An arginine sits in the middle of this site on peptidyl-prolyl cis-trans isomerase, between a hydrophobic pocket and a set of polar loops. The binder is an antibody Fv.

Target: MCIDPTKRYTATMNISHGETVLGDVVIALNAAVAPNTVNNFVSLARYHYYDGLTFHRIIPGFMCQGGDPEGSGRGGPGYRFADELPKQGQYQLGSLAMANAGPDTNGSQFFIISGPSGVGLPPSYSLFGQVVKGMDIIDTIEKAPTGSQDRPNPAVTMNSVVITEHDE

Starting design: VH: QVQLVQSGAEVKKPGASVKVSCKASGYTNALGYMHWVRQAPGQGLEWMGYITPFAGNAKYNEKFRGKATMTSDTSASTAYMELSSLRSDDTAVYYCARGDDNDPYLAYWGQGTTVTVSS VL: DIVMTQSPSTLSASVGDRVTITCKASQDVDKWLAWYQQKPGKAPKLLISDATSLESGVPSRFSGSGSGTEFTLTISSLQPDDFATYFCQQLLYVPTTFGQGTKLEIK

A model of the two together, with the target as the first chain:
């Protein structure tokens, strides 16, 4: 485990739509509630795994999904790990949760809840973070034009994901 | 394992409507799509559109805009596709199909629902 | 709409033959291509995803190749269970479109 679960972690995600830099989204990571999931996210971010990856599936009123190195929905880091599920009703606008292919199949893909349909999700997705700055950027990318499988065109790119560790 | 079970065959007259159901069992992923694909007798496969059952968003092939209406009932794990103003050339087998949340390819198919439109 | 053109439309072959079915896209679809097998009265079965990736449970005699605008499904040694109709599908553009099908018949 590369994190100290007693410390506070934030992620700063720089986002572009096509060639236009939109700015930074700042995410509070909840290591106390989802230590293994936050450890996975922090580890991947520190290895620059997310740098240059996209939000490959964006559904208005619902969520923005990304973190797949293939941009296909099938990609991941070559391993899977167990869920750290919330209680029903804990998702909110700006929640970060892991996408999956069934129970205990977490890899690298995650989504950011951008609308009411996402807030109403059943508690089948590990909840591990909350947007604390830059929801206006999330609202902007939610409206991006999309093609097949709700893929944004032009692409919505995570230019970088930078982790900051804070003392309590 | 996901299984998709569709409603039974329908015989309709021109001008009527029909509503086909597709019930999912097994692991039901709230983030996934349900697609509808038609196959006219002796013909190939034709994508009609999809719905995101939990969000209720539907995306239609332009050819079927106004003809097909896709809805869902998440409490029943069931997707619906309704065809209006039926004509004889709407005679086909209608399939529902899906993948997992992270898989855009159609690995799971219903058994098909035959709709016959004749006068 | 992207037109997917399969060649040939009908193919007659014997058990043990190597067969090749080609799918041509009217525009570049990168690797976003699937192959399906369909037997009479049955739903299609996914064989190949991402142009080359064999789906779980599909026999290794099936393989896919290609990218961009030209794609090939190969059956290395035809078996009795392989007589069916085969479809390609592009998944990059809306509407997603299927090829017209290739019927593989016993010679």
């Amino acid at each position: 485990m590369c994190i100290d679960p007693t410390k506070r972690y934030t992620a700063t995600m720089n986002i572009s739509h096509g060639e236009t830099v939109l700015g930074d989204v700042v995410i509070a990571l909840n290591a106390a509630v989802a230590p293994n999931t936050v450890n996975n996210f922090v580890s991947l971010a520190r290895y620059h795994y997310y740098d240059g990856l996209t939000f490959h599936r964006i559904i208005p009123g619902f969520m923005c999904q990304g973190g797949d190195p293939e941009g296909s929905g099938r990609g991941g880091p070559g391993y899977r790990f167990a869920d750290e599920l919330p209680k029903q009703g804990q998702y909110q606008l700006g929640s970060l949760a892991m996408a999956n292919a069934g129970p205990d199949t977490n890899g690298s893909q995650f989504f950011i809840i951008s609308g009411p349909s996402g807030v109403g999700l059943p508690p089948s997705y590990s909840l591990f973070g909350q947007v604390v700055k830059g929801m206006d950027i999330i609202d902007t990318i939610e409206k991006a034009p999309t093609g097949s499988q709700d893929r944004p065109n032009p692409a919505v790119t995570m230019n970088s994901v930078v982790i900051t560790e804070h003392d309590e | 394992q996901v299984q998709l079970v569709q409603s039974g065959a329908e015989v309709k007259k021109p001008g009527a409507s029909v509503k086909v159901s597709c019930k999912a069992s097994g692991y039901t992923n709230a983030l996934g799509y349900m697609h509808w694909v038609r196959q006219a007798p002796g013909q190939g496969l034709e994508w009609m559109g999809y719905i995101t059952p939990f969000a209720g968003n539907a995306k239609y092939n332009e050819k079927f805009r106004g003809k097909a209406t896709m809805t869902s009932d998440t409490s029943a794990s069931t997707a619906y596709m309704e065809l209006s103003s039926l004509r004889s050339d709407d005679t086909a087998v209608y399939y529902c199909a899906r993948g997992d949340d992270n898989d855009p390819y159609l690995a799971y198919w219903g058994q098909g629902t035959t709709v016959t439109v004749s006068s | 709409d992207i037109v997917m053109t399969q060649s040939p439309s009908t193919l007659s072959a014997s058990v043990g033959d190597r067969v090749t079915i080609t799918c041509k896209a009217s525009q570049d679809v990168d690797k976003w291509l699937a192959w399906y097998q369909q037997k009479p009265g049955k739903a299609p079965k996914l064989l190949i995803s991402d142009a080359t990736s064999l789906e779980s449970g599909v026999p290794s005699r099936f393989s896919g190749s290609g990218s961009g605008t030209e794609f090939t499904l190969t059956i290395s040694s035809l078996q009795p269970d392989d007589f069916a109709t085969y479809f390609c599908q592009q998944l990059l553009y809306v509407p997603t479109t299927f090829g017209q099908g290739t019927k593989l018949e016993i010679k």

Every structure and binding effect described here is computed, not measured. Numbering runs sequentially along each chain rather than by an antibody scheme. Binder residues are marked heavy or light, and unmarked residues, such as that central Arg57, are the target's. Each trial mutates the incumbent, the best design so far.

Trial 1. What do heavy Y50F, D100N and P104T do? Heavy Tyr50 hydrogen-bonds to Asp150, heavy Pro104 rests against Ser72 and Gln149, and heavy Asp100 has no steady partner.

Result: By the model, the variant is far less likely to bind. Heavy Thr104 adds hydrogen bonds, but heavy Phe50 lacks the hydroxyl that reached Asp150, possibly the greater loss.

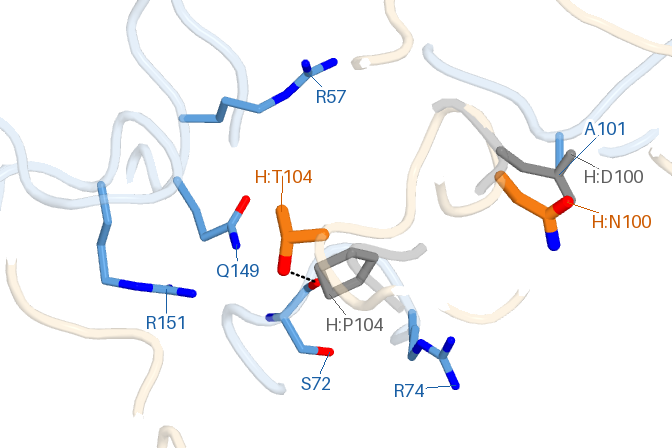
Heavy P104T and D100N near Ser72, Arg74 and Gln149, with old side chains gray, new ones orange and target residues blue. Each close-up shows one of several predicted models, with close polar atoms joined by dashes; a bond that most other predictions lack is treated as absent in the text.

Trial 2. What about heavy Y33T, K59L and D100P with light L91D? Heavy Tyr33 and Lys59 both grip Asp150, and the light Leu91 backbone bonds to Ser148.

Result: Predicted binding is far less likely. Light Asp91 gains hydrogen bonds, but Asp150 loses both a hydrogen bond and a salt bridge, suggesting that this carboxylate needs its partners.

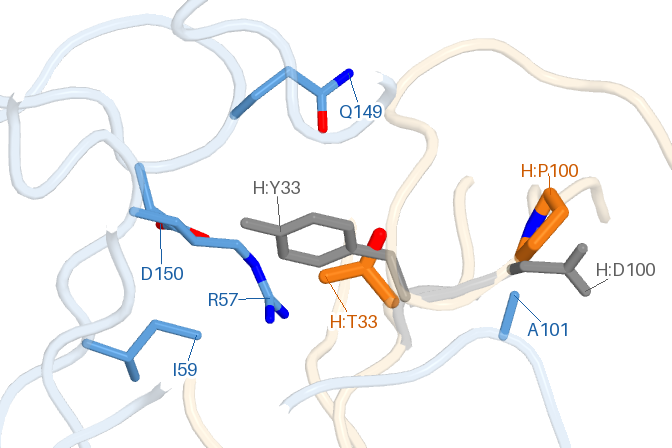
Heavy Y33T and D100P with Arg57, Gln149 and Asp150.

Trial 3. How do heavy N102T and P104G fare with light L92K? Heavy Asn102 bonds to Gln65 and Asn100, heavy Pro104 meets Ser72 and Gln149, and light Leu92 grazes Ser148.

Result: The model finds this design far more likely to bind, and it becomes the incumbent. Heavy Thr102 keeps the Gln65 bond while adding packing and a backbone bond to Arg57. Glycine may let the loop settle, though no mutation is tested alone.

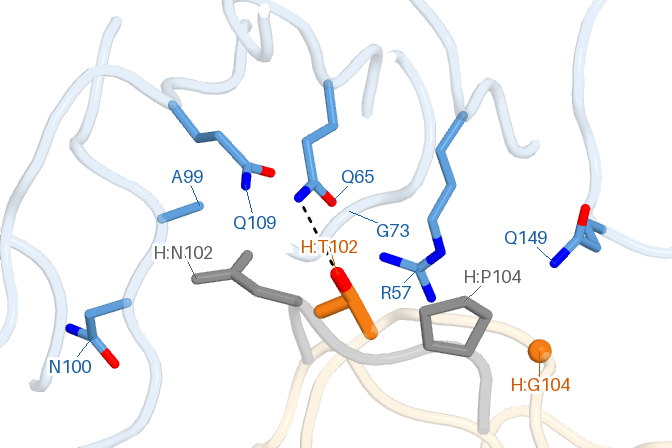
Heavy N102T and P104G with Arg57, Gln65 and Gln149.

Trial 4. What follows from heavy A30P, G32A and G104A with light V94L? The heavy Ala30 backbone bonds to Tyr125, the glycines skim Arg57 and Gln149, and light Val94 lies against Gly147 and Ser148.

Result: Binding becomes far less likely in the model. Proline, lacking an amide hydrogen, drops the Tyr125 bond, and bonds to Gly102, Gly147 and Ser148 also vanish. The added bulk may shift several loops.

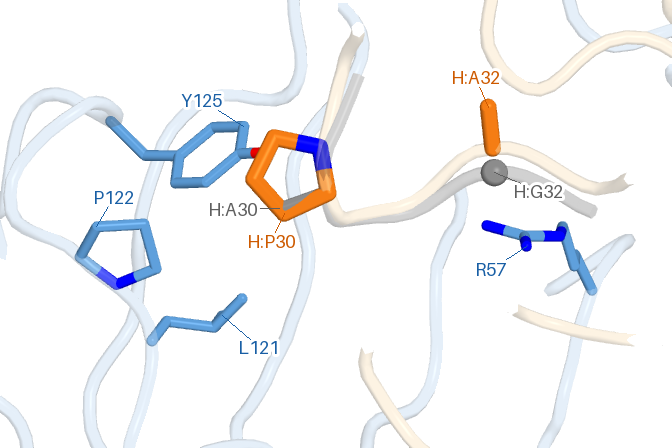
Heavy A30P and G32A with Arg57, Pro122 and Tyr125.

Trial 5. What if heavy T102N accompanies light K31N and K92E? Heavy Thr102 engages Arg57 and Gln65, light Lys31 bonds to the Glu70 backbone, and light Lys92 brushes Ser148.

Result: This design is less likely to bind, by the model. Those Arg57, Gln65 and Glu70 contacts fade, which fits a useful role for the threonine without isolating it.

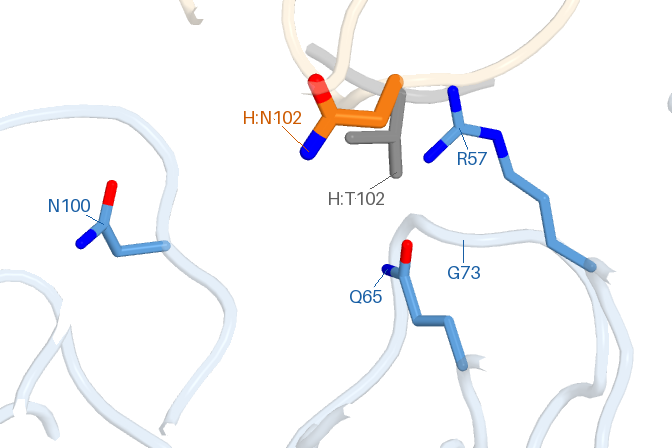
Heavy T102N with Arg57, Gln65 and Asn100.

Trial 6. What comes of heavy L31D and Y105F with light K92R? Heavy Leu31 occupies the pocket of Phe62, Ala99, Phe111, Leu121 and Tyr125. Heavy Tyr105 leans on Arg74, and light Lys92 is peripheral.

Result: The model rates binding far less likely. Heavy Asp31 forms a salt bridge with Arg57 but abandons the pocket, and neighboring bonds to Tyr125 break. Charge pairing seems a poor substitute for hydrophobic burial here.

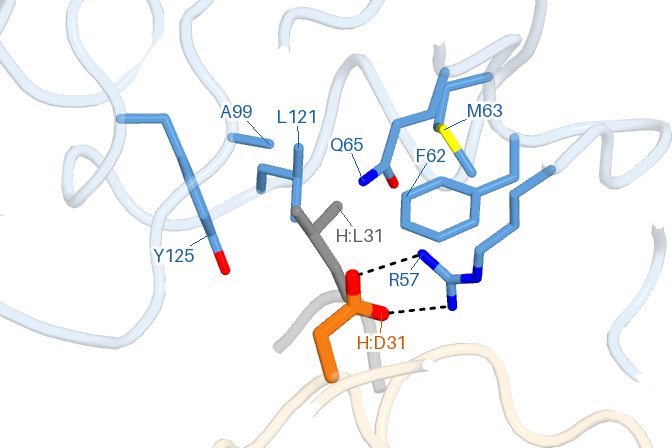
Heavy L31D with Arg57, Phe62 and Tyr125.

Trial 7. How about heavy L31W, Y33W and N57F with light W32Y? Besides the pocket leucine, these replace heavy Tyr33, bonded to Arg57, Gln149 and Asp150; heavy Asn57, bonded to Pro60; and light Trp32, covering Gly71, Ser72 and Arg151.

Result: The variant is predicted far less likely to bind. Heavy Trp31 still reaches the pocket, but several hydrogen bonds disappear and light Tyr32 keeps only Arg151. The larger heavy-chain rings may displace their neighbors.

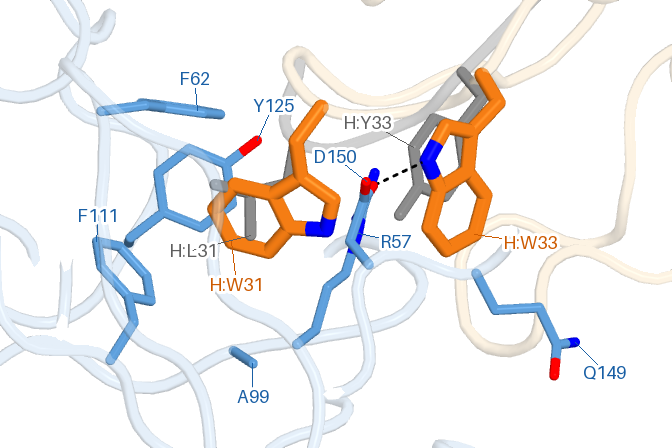
Heavy L31W and Y33W with Arg57, Phe62 and Asp150.

Trial 8. What happens with heavy D100E and D101S plus light L91N and T96Q? Heavy Asp100 lacks a target partner, heavy Asp101 touches Ala101, light Leu91 meets Ser148 and Gln149, and light Thr96 touches Ser148.

Result: More likely to bind by the model, this becomes the incumbent. Heavy Ser101 bonds to the Asn100 backbone, and light Gln96 to Ser148 and Gln149. These neutral polar contacts plausibly share the credit.

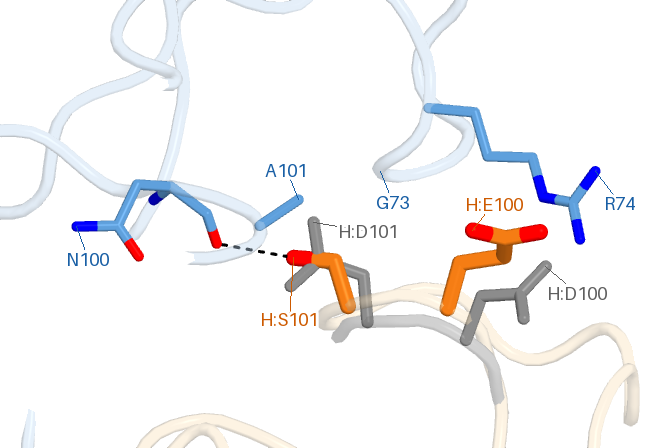
Heavy D101S and D100E with Arg74, Asn100 and Ala101.

Trial 9. Where do heavy F54Y, E100D and S101E lead? Heavy Phe54 spans Phe62, Gly120, Leu121 and Pro122, heavy Glu100 grazes Arg74, and heavy Ser101 bonds to Asn100.

Result: Computed binding is less likely. Heavy Tyr54 retains only Leu121 and Pro122, and the serine's bond is gone. A hydroxyl may suit this nonpolar patch poorly.

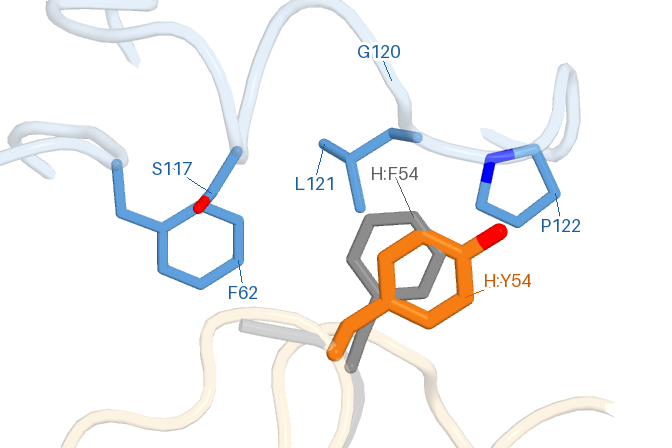
Heavy F54Y with Phe62, Leu121 and Pro122.

Trial 10. What do light D30S, V94I and Q96L change? Light Asp30 has no stable contact, light Val94 touches Ser148, and light Gln96 bonds to Ser148 and Gln149.

Result: The design comes out less likely to bind in the model. Light Ile94 adds contact with Gly147, but the light Leu96 side chain cannot hydrogen-bond, a probable cost beside this polar loop.

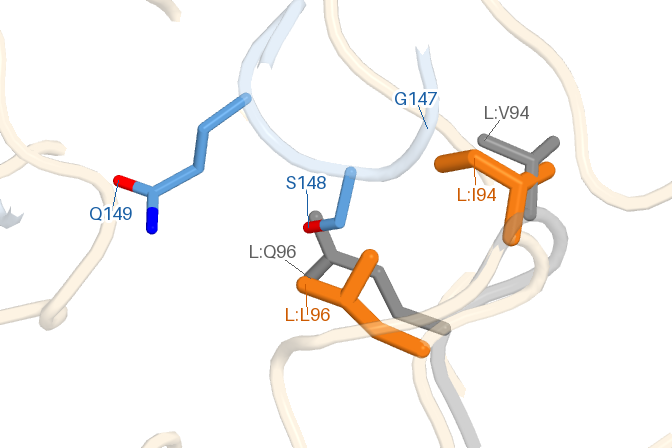
Light V94I and Q96L with Gly147, Ser148 and Gln149.

Trial 11. How do heavy N29R and Y105Q combine with light K31Y and N91T? Heavy Asn29 bridges Asn100 and Tyr125, heavy Tyr105 contacts Arg74, and the light residues bond to Glu70 and Ser148, respectively.

Result: The prediction is that binding is far less likely. Both light positions keep their bonds. Heavy Arg29 loses Tyr125, heavy Gln105 scarcely reaches Arg74, and heavy Ser101 and Thr102 shed bonds, pointing toward the heavy mutations.

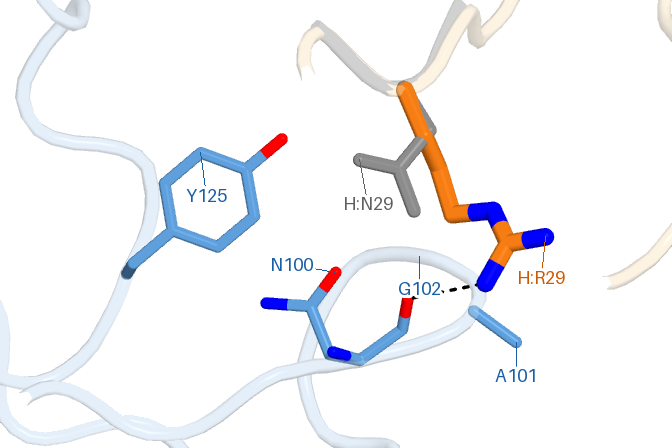
Heavy N29R with Asn100, Ala101 and Tyr125.

Trial 12. What of heavy L31Q with light W32T and Q96H? Heavy Leu31 fills the pocket, light Trp32 covers Gly71, Ser72 and Arg151, and light Gln96 bonds to Ser148 and Gln149.

Result: The model judges it less likely to bind. Light His96 preserves both bonds, so suspicion falls on light Thr32, which loses contact, and heavy Gln31, which touches less of the pocket.

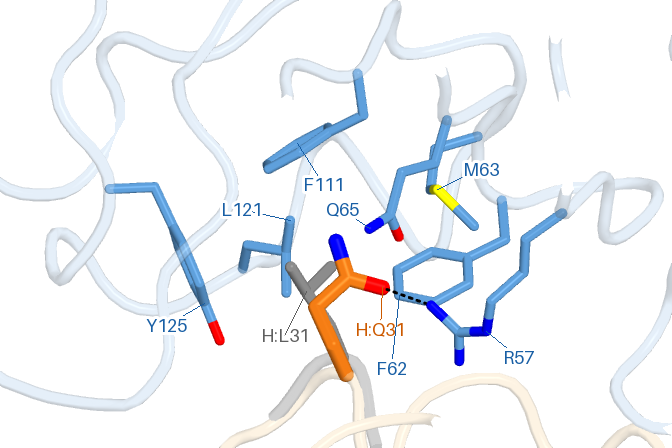
Heavy L31Q with Arg57, Phe62, Met63 and Tyr125.

Trial 13. What if heavy F54T and Y105E join light V94H? The old residues rest on the Phe62 patch, Arg74 and Ser148, respectively.

Result: This combination is far less likely to bind, by the model. Heavy Thr54 misses Gly120 and Pro122, while heavy Glu105 hardly meets Arg74 despite its complementary charge. Lost aromatic surface is a plausible cause.

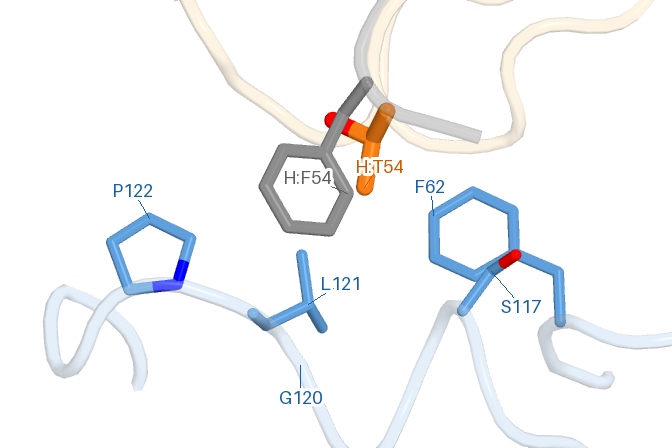
Heavy F54T with Phe62, Gly120 and Pro122.

Trial 14. How does heavy A30P fare with light N91L, K92E and Q96E? Heavy Ala30 bonds to Tyr125, all three light residues to Ser148, and light Gln96 also to Gln149.

Result: Predicted binding is about as likely as before, and the incumbent stays. Heavy Pro30 trades its Tyr125 bond for packing, and both light glutamates remain bonded to Ser148. Proline alone therefore seems unlikely to explain trial 4.

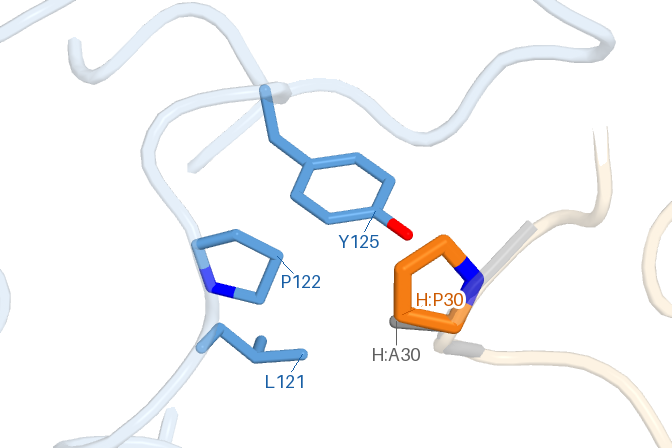
Heavy A30P with Leu121, Pro122 and Tyr125.

Trial 15. What about heavy N29P and F54V with light N91D? Heavy Asn29 links Asn100 and Tyr125, heavy Phe54 covers its patch, and the light Asn91 backbone bonds to Ser148.

Result: In the model, binding is far less likely. Heavy Pro29 forfeits both bonds and heavy Val54 reaches only Leu121, apparently outweighing new bonds from light Asp91.

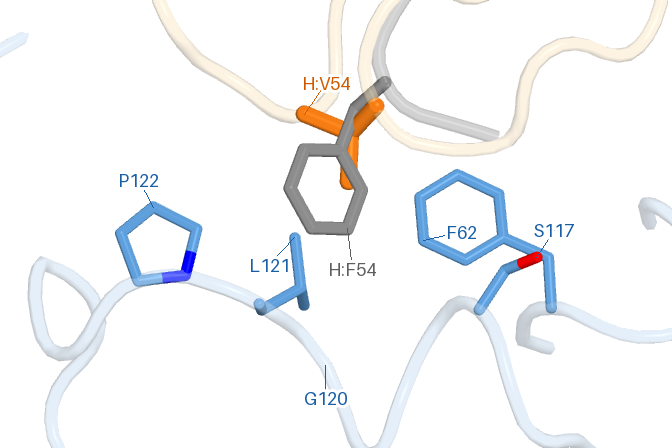
Heavy F54V with Phe62, Leu121 and Pro122.

Trial 16. What do heavy H35L and N57I do alongside light K31N? Heavy His35 skims Gln149, heavy Asn57 touches Ile59 and bonds to the Pro60 backbone, and light Lys31 bonds to the Glu70 backbone.

Result: The variant is computed to be far less likely to bind. Both bonds disappear and light Trp32 slips off Gly71 and Ser72, suggesting that these edge contacts matter collectively.

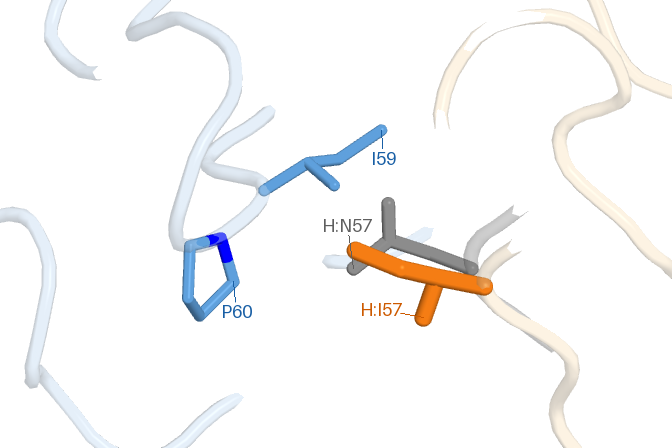
Heavy N57I with Ile59 and Pro60.

The best design overall comes from trial 8. It carries heavy D100E, D101S, N102T and P104G with light L91N, L92K and T96Q, and by the model it is far more likely to bind than the start.

Final design: VH: QVQLVQSGAEVKKPGASVKVSCKASGYTNALGYMHWVRQAPGQGLEWMGYITPFAGNAKYNEKFRGKATMTSDTSASTAYMELSSLRSDDTAVYYCARGESTDGYLAYWGQGTTVTVSS VL: DIVMTQSPSTLSASVGDRVTITCKASQDVDKWLAWYQQKPGKAPKLLISDATSLESGVPSRFSGSGSGTEFTLTISSLQPDDFATYFCQQNKYVPQTFGQGTKLEIK

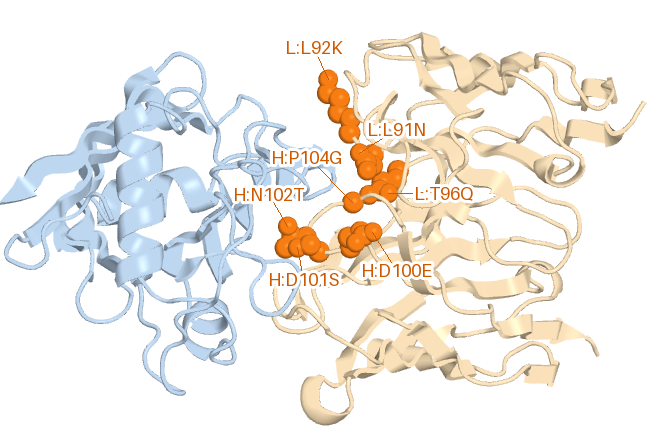
The final complex, target pale blue and binder pale orange, with side chains that differ from the start as orange spheres.

Because mutations always come in groups, each position's needs are inferred. The predictions favor a hydrophobic center, with leucine at heavy 31 in the pocket and phenylalanine at heavy 54 beside it. Around this they favor heavy Tyr33, Tyr50 and Lys59 as partners for Asp150, and broad rings at heavy Tyr105 and light Trp32 against Arg74 and Arg151.

Elsewhere, they favor neutral hydrogen-bonding side chains: asparagine at heavy 29 and 57, serine and threonine at heavy 101 and 102 with glycine at heavy 104, and glutamine at light 96. They argue against putting polar or oversized residues in the pocket, shrinking the aromatic contacts, or stripping Asp150 of its partners, even when new hydrogen bonds appear elsewhere.